# A nanobody against the strands of a mycobacterial cupin

A site built from β-strands poses a mixed chemical problem. Here, aliphatic and aromatic side chains lie among polar backbone groups, and a binder has to cover the greasy surface without leaving buried donors and acceptors unpaired. The target was a quercetin dioxygenase-like cupin family protein from Mycobacteriales, and the binder was a nanobody (VHH) of 112 residues.

Target sequence: MRKRHQVLLALSAAIGLSLTPLTASATPSTGVHGEILGQVAFGGKDYVLRQITIDPGGSTGWHFHDGTLYAAVVAGTLSHYRSDCTVDGIYQTGNTLIEPSGSGNIHIGNNSQTTPMVLMVVYVNPTGSPLSEDAAPPNCQLPG

Starting nanobody: EVQLVESGGGLVQAGGSLRLSCVASGIGARLDLAAWYRQPPGNERDWVATIIDEVTLYADSVKGRFTVSRDNAKNTLYLQMNSLEPEDTATYYCWDLLRNIWGQGTLVTVSS

In silico complex, binder last:
């Protein structure tokens, strides 16, 4: 009886799955300012040197990169978290970090201090890639 | 204990040339991702050039006049500075980005 009603109920469940909002919401940066100091394309890669300043209370938002990112903290402190909301590191002036590529490596960097923080960043991306790609916040809460 | 030591600075007249060296020493010392910066008197430290493997990048103010190179066998980074101008007067620093380690600096003074 009513195989068609069972199909309609299944389609309603499929429609319900299409309403998952996590893929539709990006996390924008706040208080982040960047300056590209230099860039060159070589060997299928874009090499970009960028200085990033994060204002007090500022955040990169949740994001990932299409290539490897190398960073040094040259002023202030960066609170850096993984996609499971665990601490990757609290990086102070004099520290370095490497951000691996890919959408499996979503992360966020925050400045919880009262002074600006500064990163010097080298991007090694596939040619034509954006410097970063915004991502939806993960289903977890940051510490603190 | 990785250390960077710059040398080769000095007084030179405008139009002249100098070659700076940065020697990296200690266990694990490498210059795979390294840079030259300079600090003019009374000013902030400015980027000059970066080397990443075989790729080099230069600030617009030094393109065509300065050349960075590396001798991996000696763990040494070089900055060849040609056609020097008074505006090039600064303390020049070597930087290992991967370890975030700076050298002590070497002073370059370009007289007019």

Numbering runs sequentially along each chain and follows no antibody scheme. Every structure and effect described here was computed, not measured. Each design was made from the current lead, meaning the best design so far, and compared with it.

## V55L and N100S

The binder's V55, in CDR2, rested against target F42 and Y47. Its N100, in CDR3, touched target A72 and G94 and hydrogen-bonded to the V73 backbone. Basically, swapping in leucine and serine pushed predicted binding far downward. No reliable complex emerged. Serine may have been too short to reach the backbone, but neither swap was tested alone.

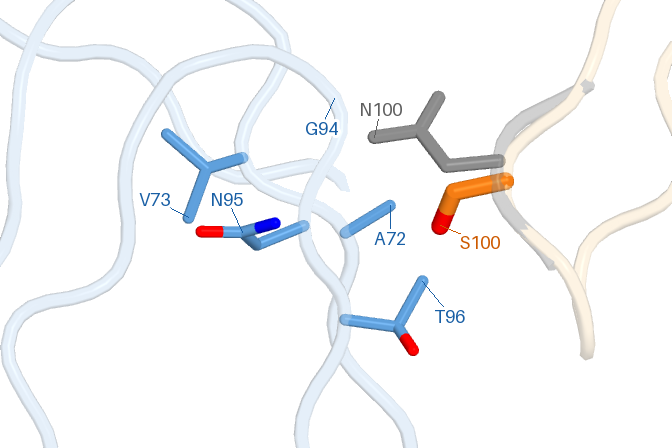
N100S laid onto the earlier pose near target A72, V73 and G94, with the old side chain gray, the new one orange and target residues blue. Here and below, any dashes link polar atoms that lie close in one sampled model; the description keeps to bonds found in a majority of the models.

## L57N

This swap put an amide in place of CDR2's L57, which lay along target G38, Q39 and V40. With L57N in place, the target was predicted to be engaged far worse than by the current lead. The binder could not be placed with confidence. Asparagine is close to leucine in size, so its polarity probably suited this patch poorly.

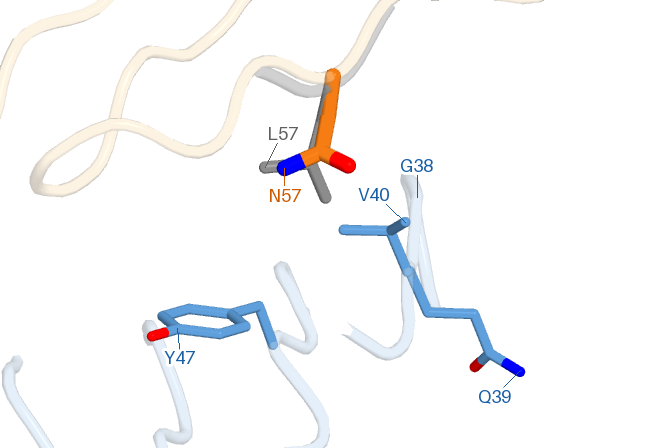
L57N laid onto the earlier pose beside target G38, Q39, V40 and Y47.

## L98I

In CDR3, L98 leaned on target Y70 and made a backbone hydrogen bond to target T96. If L98I was made, the prediction went, the binder would bind the target worse. Isoleucine kept both interactions, so the contacts did not explain the drop.

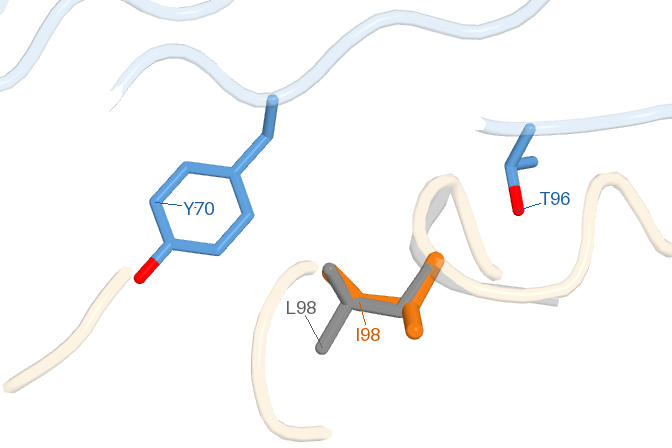
L98I with target Y70 and T96.

## L57W

Tryptophan replaced the CDR2 leucine that covered target G38, Q39 and V40. The swap drove computed binding sharply downward, and no dependable pose was found. Since both a polar residue and a large aromatic one had fared badly here, the position seemed to need a nonpolar side chain of moderate size.

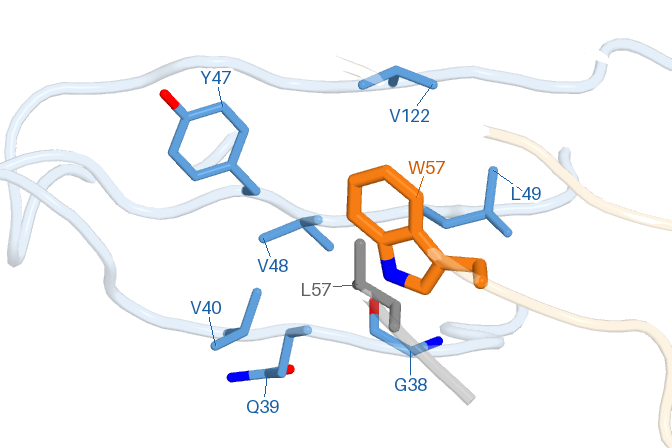
L57W among target G38, Q39, V40, Y47 and L49.

## D53E and L97F

The binder's D53, in CDR2, had no consistent partner, and L97, in CDR3, touched only target Y70. With D53E and L97F in place, the target was modelled as better engaged than by the current lead, and both swaps were carried forward.

E53 formed a salt bridge with target K45 and both touched and hydrogen-bonded to target Y47. F97 spread across target Y70, A71, A72, M120, V121 and V122, while binder V55 picked up target V40. Longer reach and a broader nonpolar face could each have helped, and their shares could not be separated.

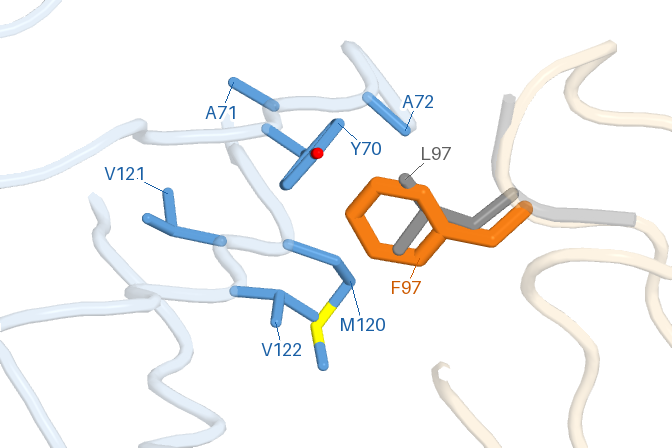
L97F with target Y70 to A72 and M120 to V122.

## I52F

In the new lead, CDR2's I52 sat against target Y47, Y70 and V122. Given phenylalanine there, the binder was expected to bind better, and this design became the current lead. F52 kept those neighbours and reached target V124, although binder E53 lost its salt bridge to target K45. The ring plausibly covered more of this tyrosine and valine patch.

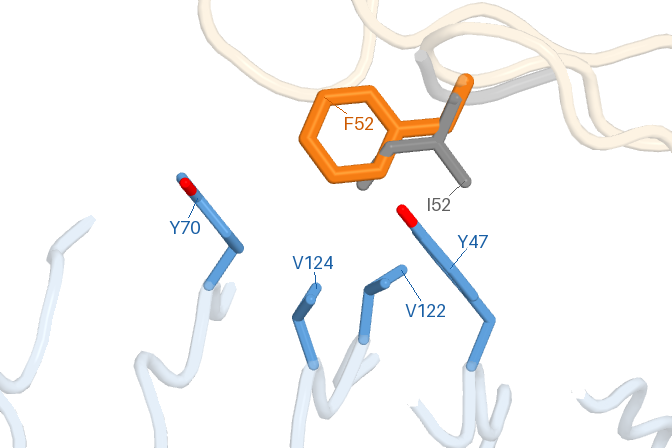
I52F with target Y47, Y70, V122 and V124.

## L33M and T56D

CDR1's L33 contacted target Y70 and V122, while CDR2's T56 only grazed target V40. Together, L33M and T56D moved predicted binding downward. M33 kept Y70 but lost V122, D56 stayed at the margin, and binder N100 lost a hydrogen bond it had by then made to the target's N95 backbone. Poorer packing or the added charge could have been responsible.

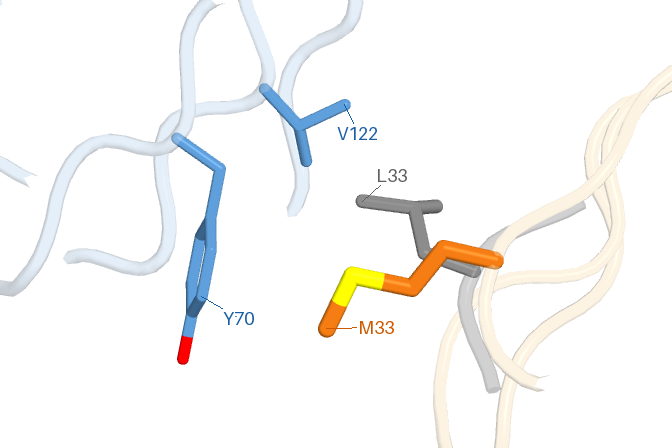
L33M with target Y70 and V122.

## L57I and F97Y

Binder L57 lay on target G38 to V40, and F97 spanned target Y70 to A72 and M120 to V122. With L57I and F97Y in place, computed engagement was worse than for the current lead.

I57 added target Y47, and Y97 hydrogen-bonded to the backbone of target Y70, M120, V121 and V122. Elsewhere, binder W47 left target G38, F52 left target V122, and N100 lost its bond to target V73. The new hydrogen bonds may not have repaid the cost of burying a hydroxyl, though L57I could also have contributed.

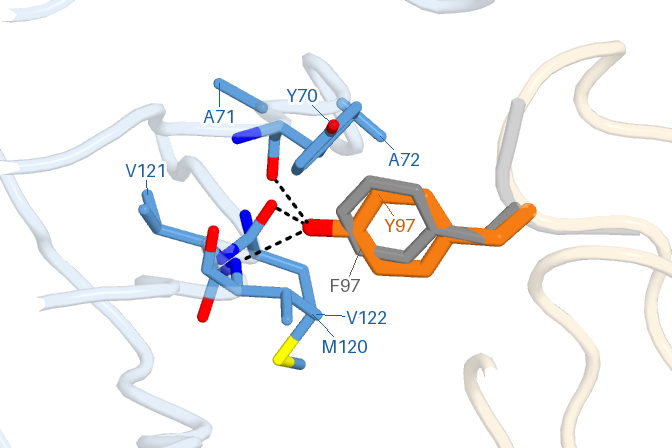
F97Y with target Y70 to A72 and M120 to V122.

## F52Y and F97G

This design added a hydroxyl to binder F52, which touched target Y47, Y70, V122 and V124, and removed the F97 ring from the strands around target A71 and V121. Predicted binding became far worse once these swaps were made. The complex had no trustworthy pose. Losing the ring's broad contact was the likelier cause, but F52Y was not ruled out.

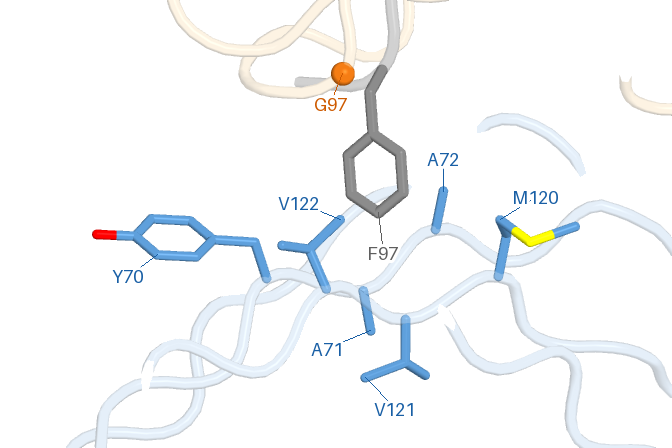
F97G with target Y70 to A72 and M120 to V122.

## V55S and N100R

Binder V55 nestled against target V40, F42 and Y47, while N100 touched target G94 and bonded to the V73 and N95 backbones. Basically, V55S with N100R sent modelled binding steeply downward. The binder's placement became uncertain. Serine would give up nonpolar contact, and arginine might not fit where a compact amide had sat.

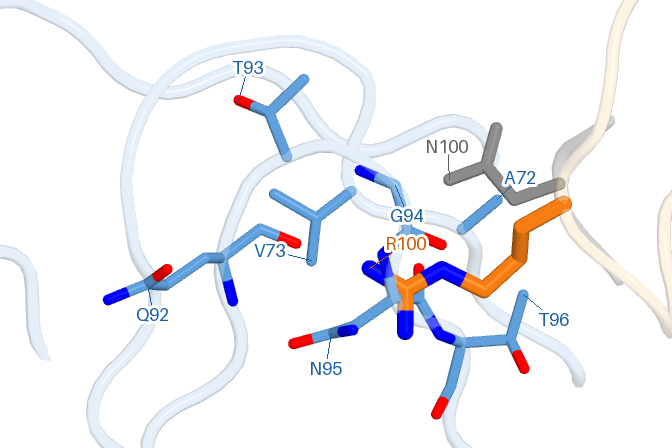
N100R laid onto the earlier pose near target V73, G94 and N95.

## R99D and N100L

In CDR3, R99 only brushed target G94 and T96, whereas N100 hydrogen-bonded to the backbone of target V73 and N95. With R99D and N100L in place, the target was engaged far worse in the prediction.

D99 had no steady partner, and L100 retained only the contact with G94. Binder F52 and F97 also lost target V122 and V121, respectively. Leucine's side chain cannot hydrogen-bond, which likely mattered, though the charge reversal next door may have too.

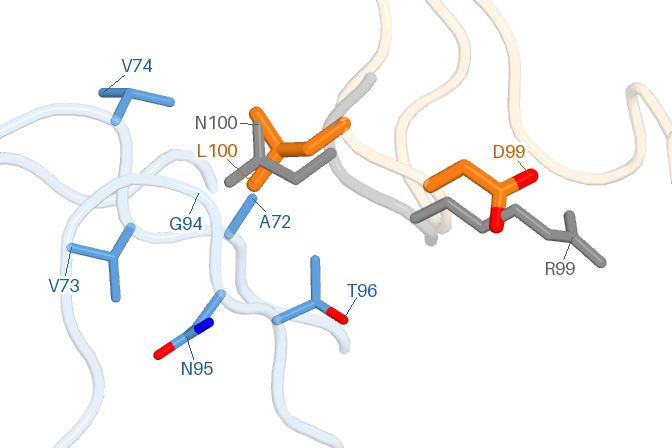
N100L and R99D with target A72 to V74 and G94 to T96.

## L57I and F97V

Isoleucine again replaced binder L57, beside target G38 to V40, and valine replaced the F97 ring that bridged the target's Y70 and M120 strands. If both swaps were made, the binder was predicted to bind worse.

V97 reached only M120, and I57 traded target V40 for Y47. Binder F52 lost target V124 and E53 lost target Y47, while binder T50 and L98 gained packing against target L49 and T96, respectively. Valine was probably too small to span the strands, although the effect of L57I remained unresolved.

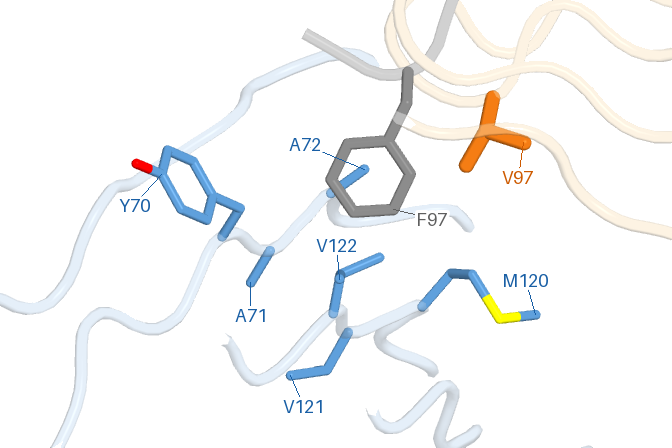
F97V with target Y70 to A72 and M120 to V122.

## A34V and N100Q

CDR1's A34 had no regular contact with the target, and CDR3's N100 touched target G94 while bonding to the V73 and N95 backbones. A34V with N100Q pushed predicted binding upward, and both swaps entered the current lead.

Q100 kept the hydrogen bonds and the G94 contact and also lay against target A72. An extra methylene apparently added packing while preserving the amide. V34 still had no steady contact, but an indirect effect on the binder's shape could not be excluded.

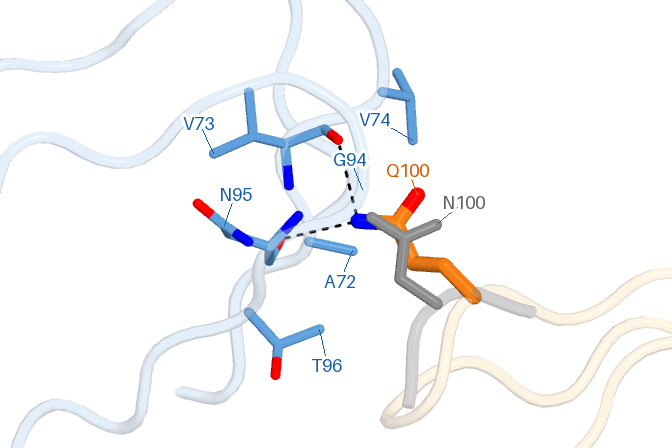
N100Q with target A72 to V74 and G94 to T96.

## E53A and Q100N

Binder E53 touched and hydrogen-bonded to target Y47, and Q100 met target A72, V73, G94 and N95. With alanine at 53 and asparagine back at 100, modelled engagement was far worse than for the current lead.

A53 lost Y47, and N100 touched only G94, without its former backbone bonds. Asparagine had served in earlier leads, so its shorter reach alone seemed an incomplete explanation. Losing the glutamate may have counted as well.

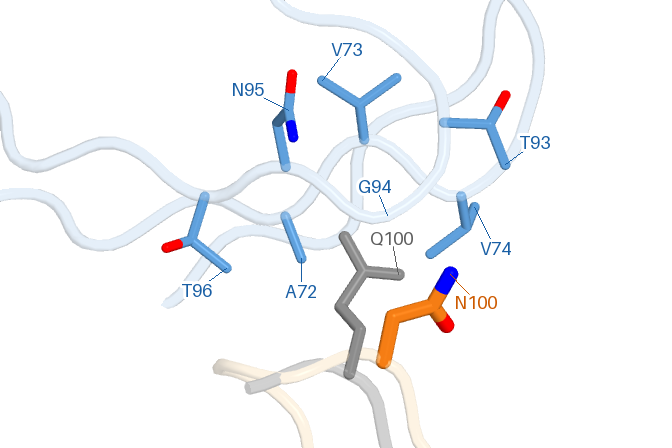
Q100N with target A72, V73, G94 and N95.

## F52G and L57N

In CDR2, F52 now covered target Y47, Y70 and V124, and L57 covered target Q39 and V40. Given glycine and asparagine at these positions, the binder was expected to bind far worse. It adopted a different pose, with G52 scarcely reaching Y70 and N57 hydrogen-bonding to the backbone of target F42 and G43. Removing so much nonpolar surface probably left the loop without its usual footing.

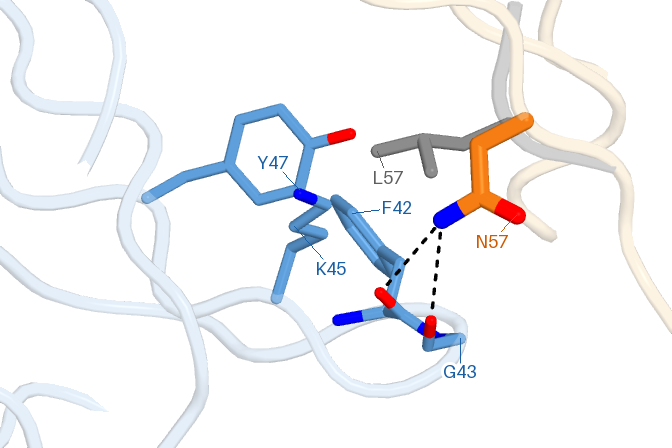
L57N near target F42, G43, K45 and Y47, with the old binder laid onto the new pose.

## F52I

This swap restored isoleucine where binder F52 met target Y47, Y70 and V124. Basically, it pushed predicted binding nowhere, and the lead kept F52.

I52 lost V124, but binder E53 regained its salt bridge with target K45 and L57 reached target L49. These changes may have offset each other. The ring's earlier advantage seemed to depend on the surrounding sequence.

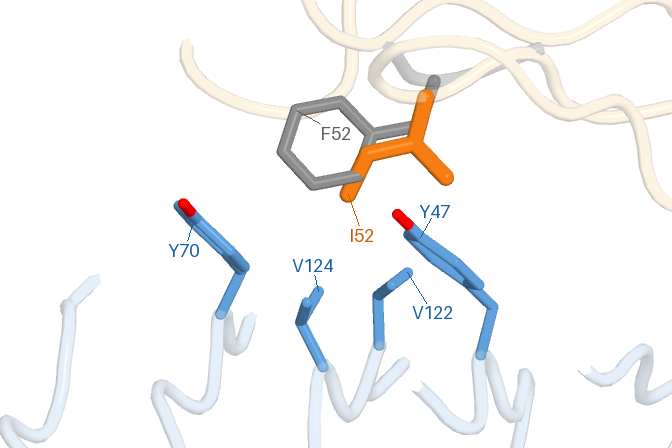
F52I with target Y47, Y70, V122 and V124.

## W95F and L98F

CDR3's W95 lay against target A72, V74 and M120, and L98 made a backbone hydrogen bond to target T96. With phenylalanine at both positions, the target was predicted to be engaged worse than by the current lead.

F95 had no stable contact, and F98 touched target Y70 but lacked the T96 bond. Binder F97 lost target V122, and Q100 lost target A72 and its bond to V73. The smaller ring at 95 may have fallen short, or the bulkier residue at 98 may have disturbed the loop.

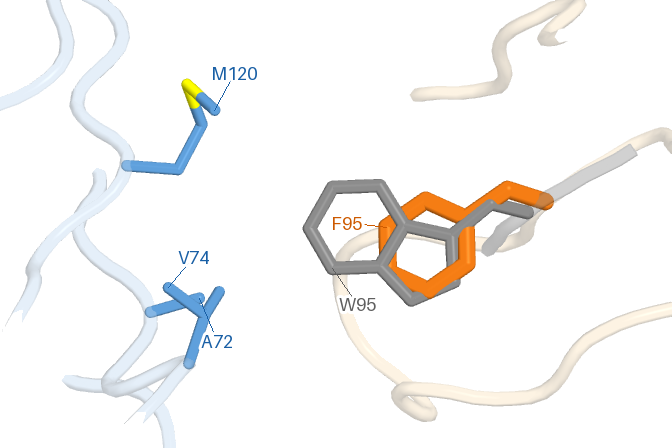
W95F with target A72, V74 and M120.

## E54M and F97W

CDR2's E54 rested on target F42, and CDR3's F97 covered target Y70 to A72, M120 and V122. If E54M and F97W were made, computed binding became far worse.

The pose shifted. M54 still touched F42, but W97 left the Y70 strand and lay on target L49 and M120 to V122. Binder L33, E53 and W95 lost packing against target V122, Y47 and A72, respectively. The indole was probably too large for the space phenylalanine had filled, although the two swaps were not separated.

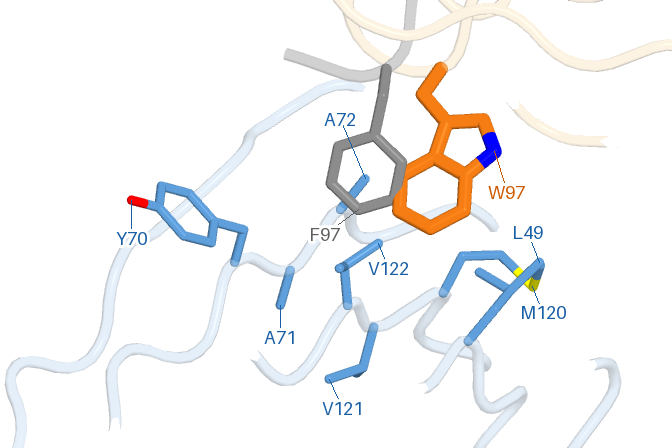
F97W with target L49, Y70 to A72 and M120 to V122.

## The best design

The best design carried A34V, I52F, D53E, L97F and N100Q. It was predicted to bind far better than the starting nanobody, and its interface was modelled with confidence.

Final sequence: EVQLVESGGGLVQAGGSLRLSCVASGIGARLDLVAWYRQPPGNERDWVATIFEEVTLYADSVKGRFTVSRDNAKNTLYLQMNSLEPEDTATYYCWDFLRQIWGQGTLVTVSS

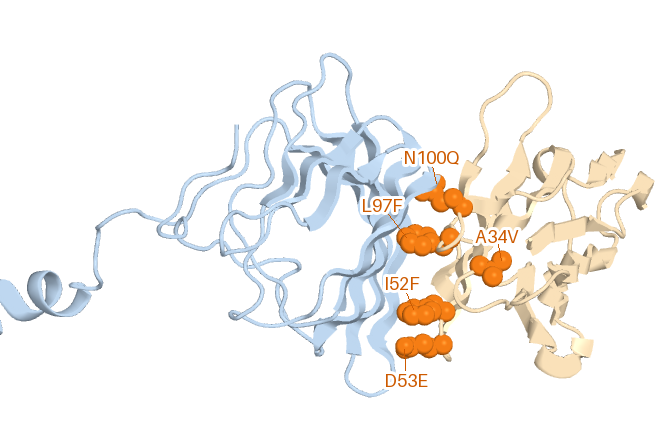
The whole final complex, with the target pale blue, the binder pale orange and side chains that differ from the start as orange spheres.

## What this target wanted from a binder

The predictions favored closely sized nonpolar side chains, accompanied by a few polar groups with partners in reach. In CDR3, that meant phenylalanine at 97 bridging the target's Y70 and M120 strands, tryptophan at 95 over target A72, V74 and M120, and leucine at 98. At 100 they favored an amide facing the backbone of target V73 and N95, with glutamine, alongside V34, doing best.

In CDR2 they favored leucine at 57 against target Q39 and V40, valine at 55 beside target F42, glutamate at 53 reaching target Y47, and either phenylalanine or isoleucine at 52. Binder L33, E54 and framework W47 completed the contact surface.

The clearest things to avoid, each tested alone, were asparagine or tryptophan at 57 and isoleucine at 98. Paired swaps also argued, less directly, against shrinking, enlarging or hydroxylating F97, dropping the amide at 100, and cutting back the side chains at 53 and 95 or the nonpolar surface at 52 and 55. New hydrogen bonds did not guarantee better predicted binding where they came at the expense of nonpolar fit.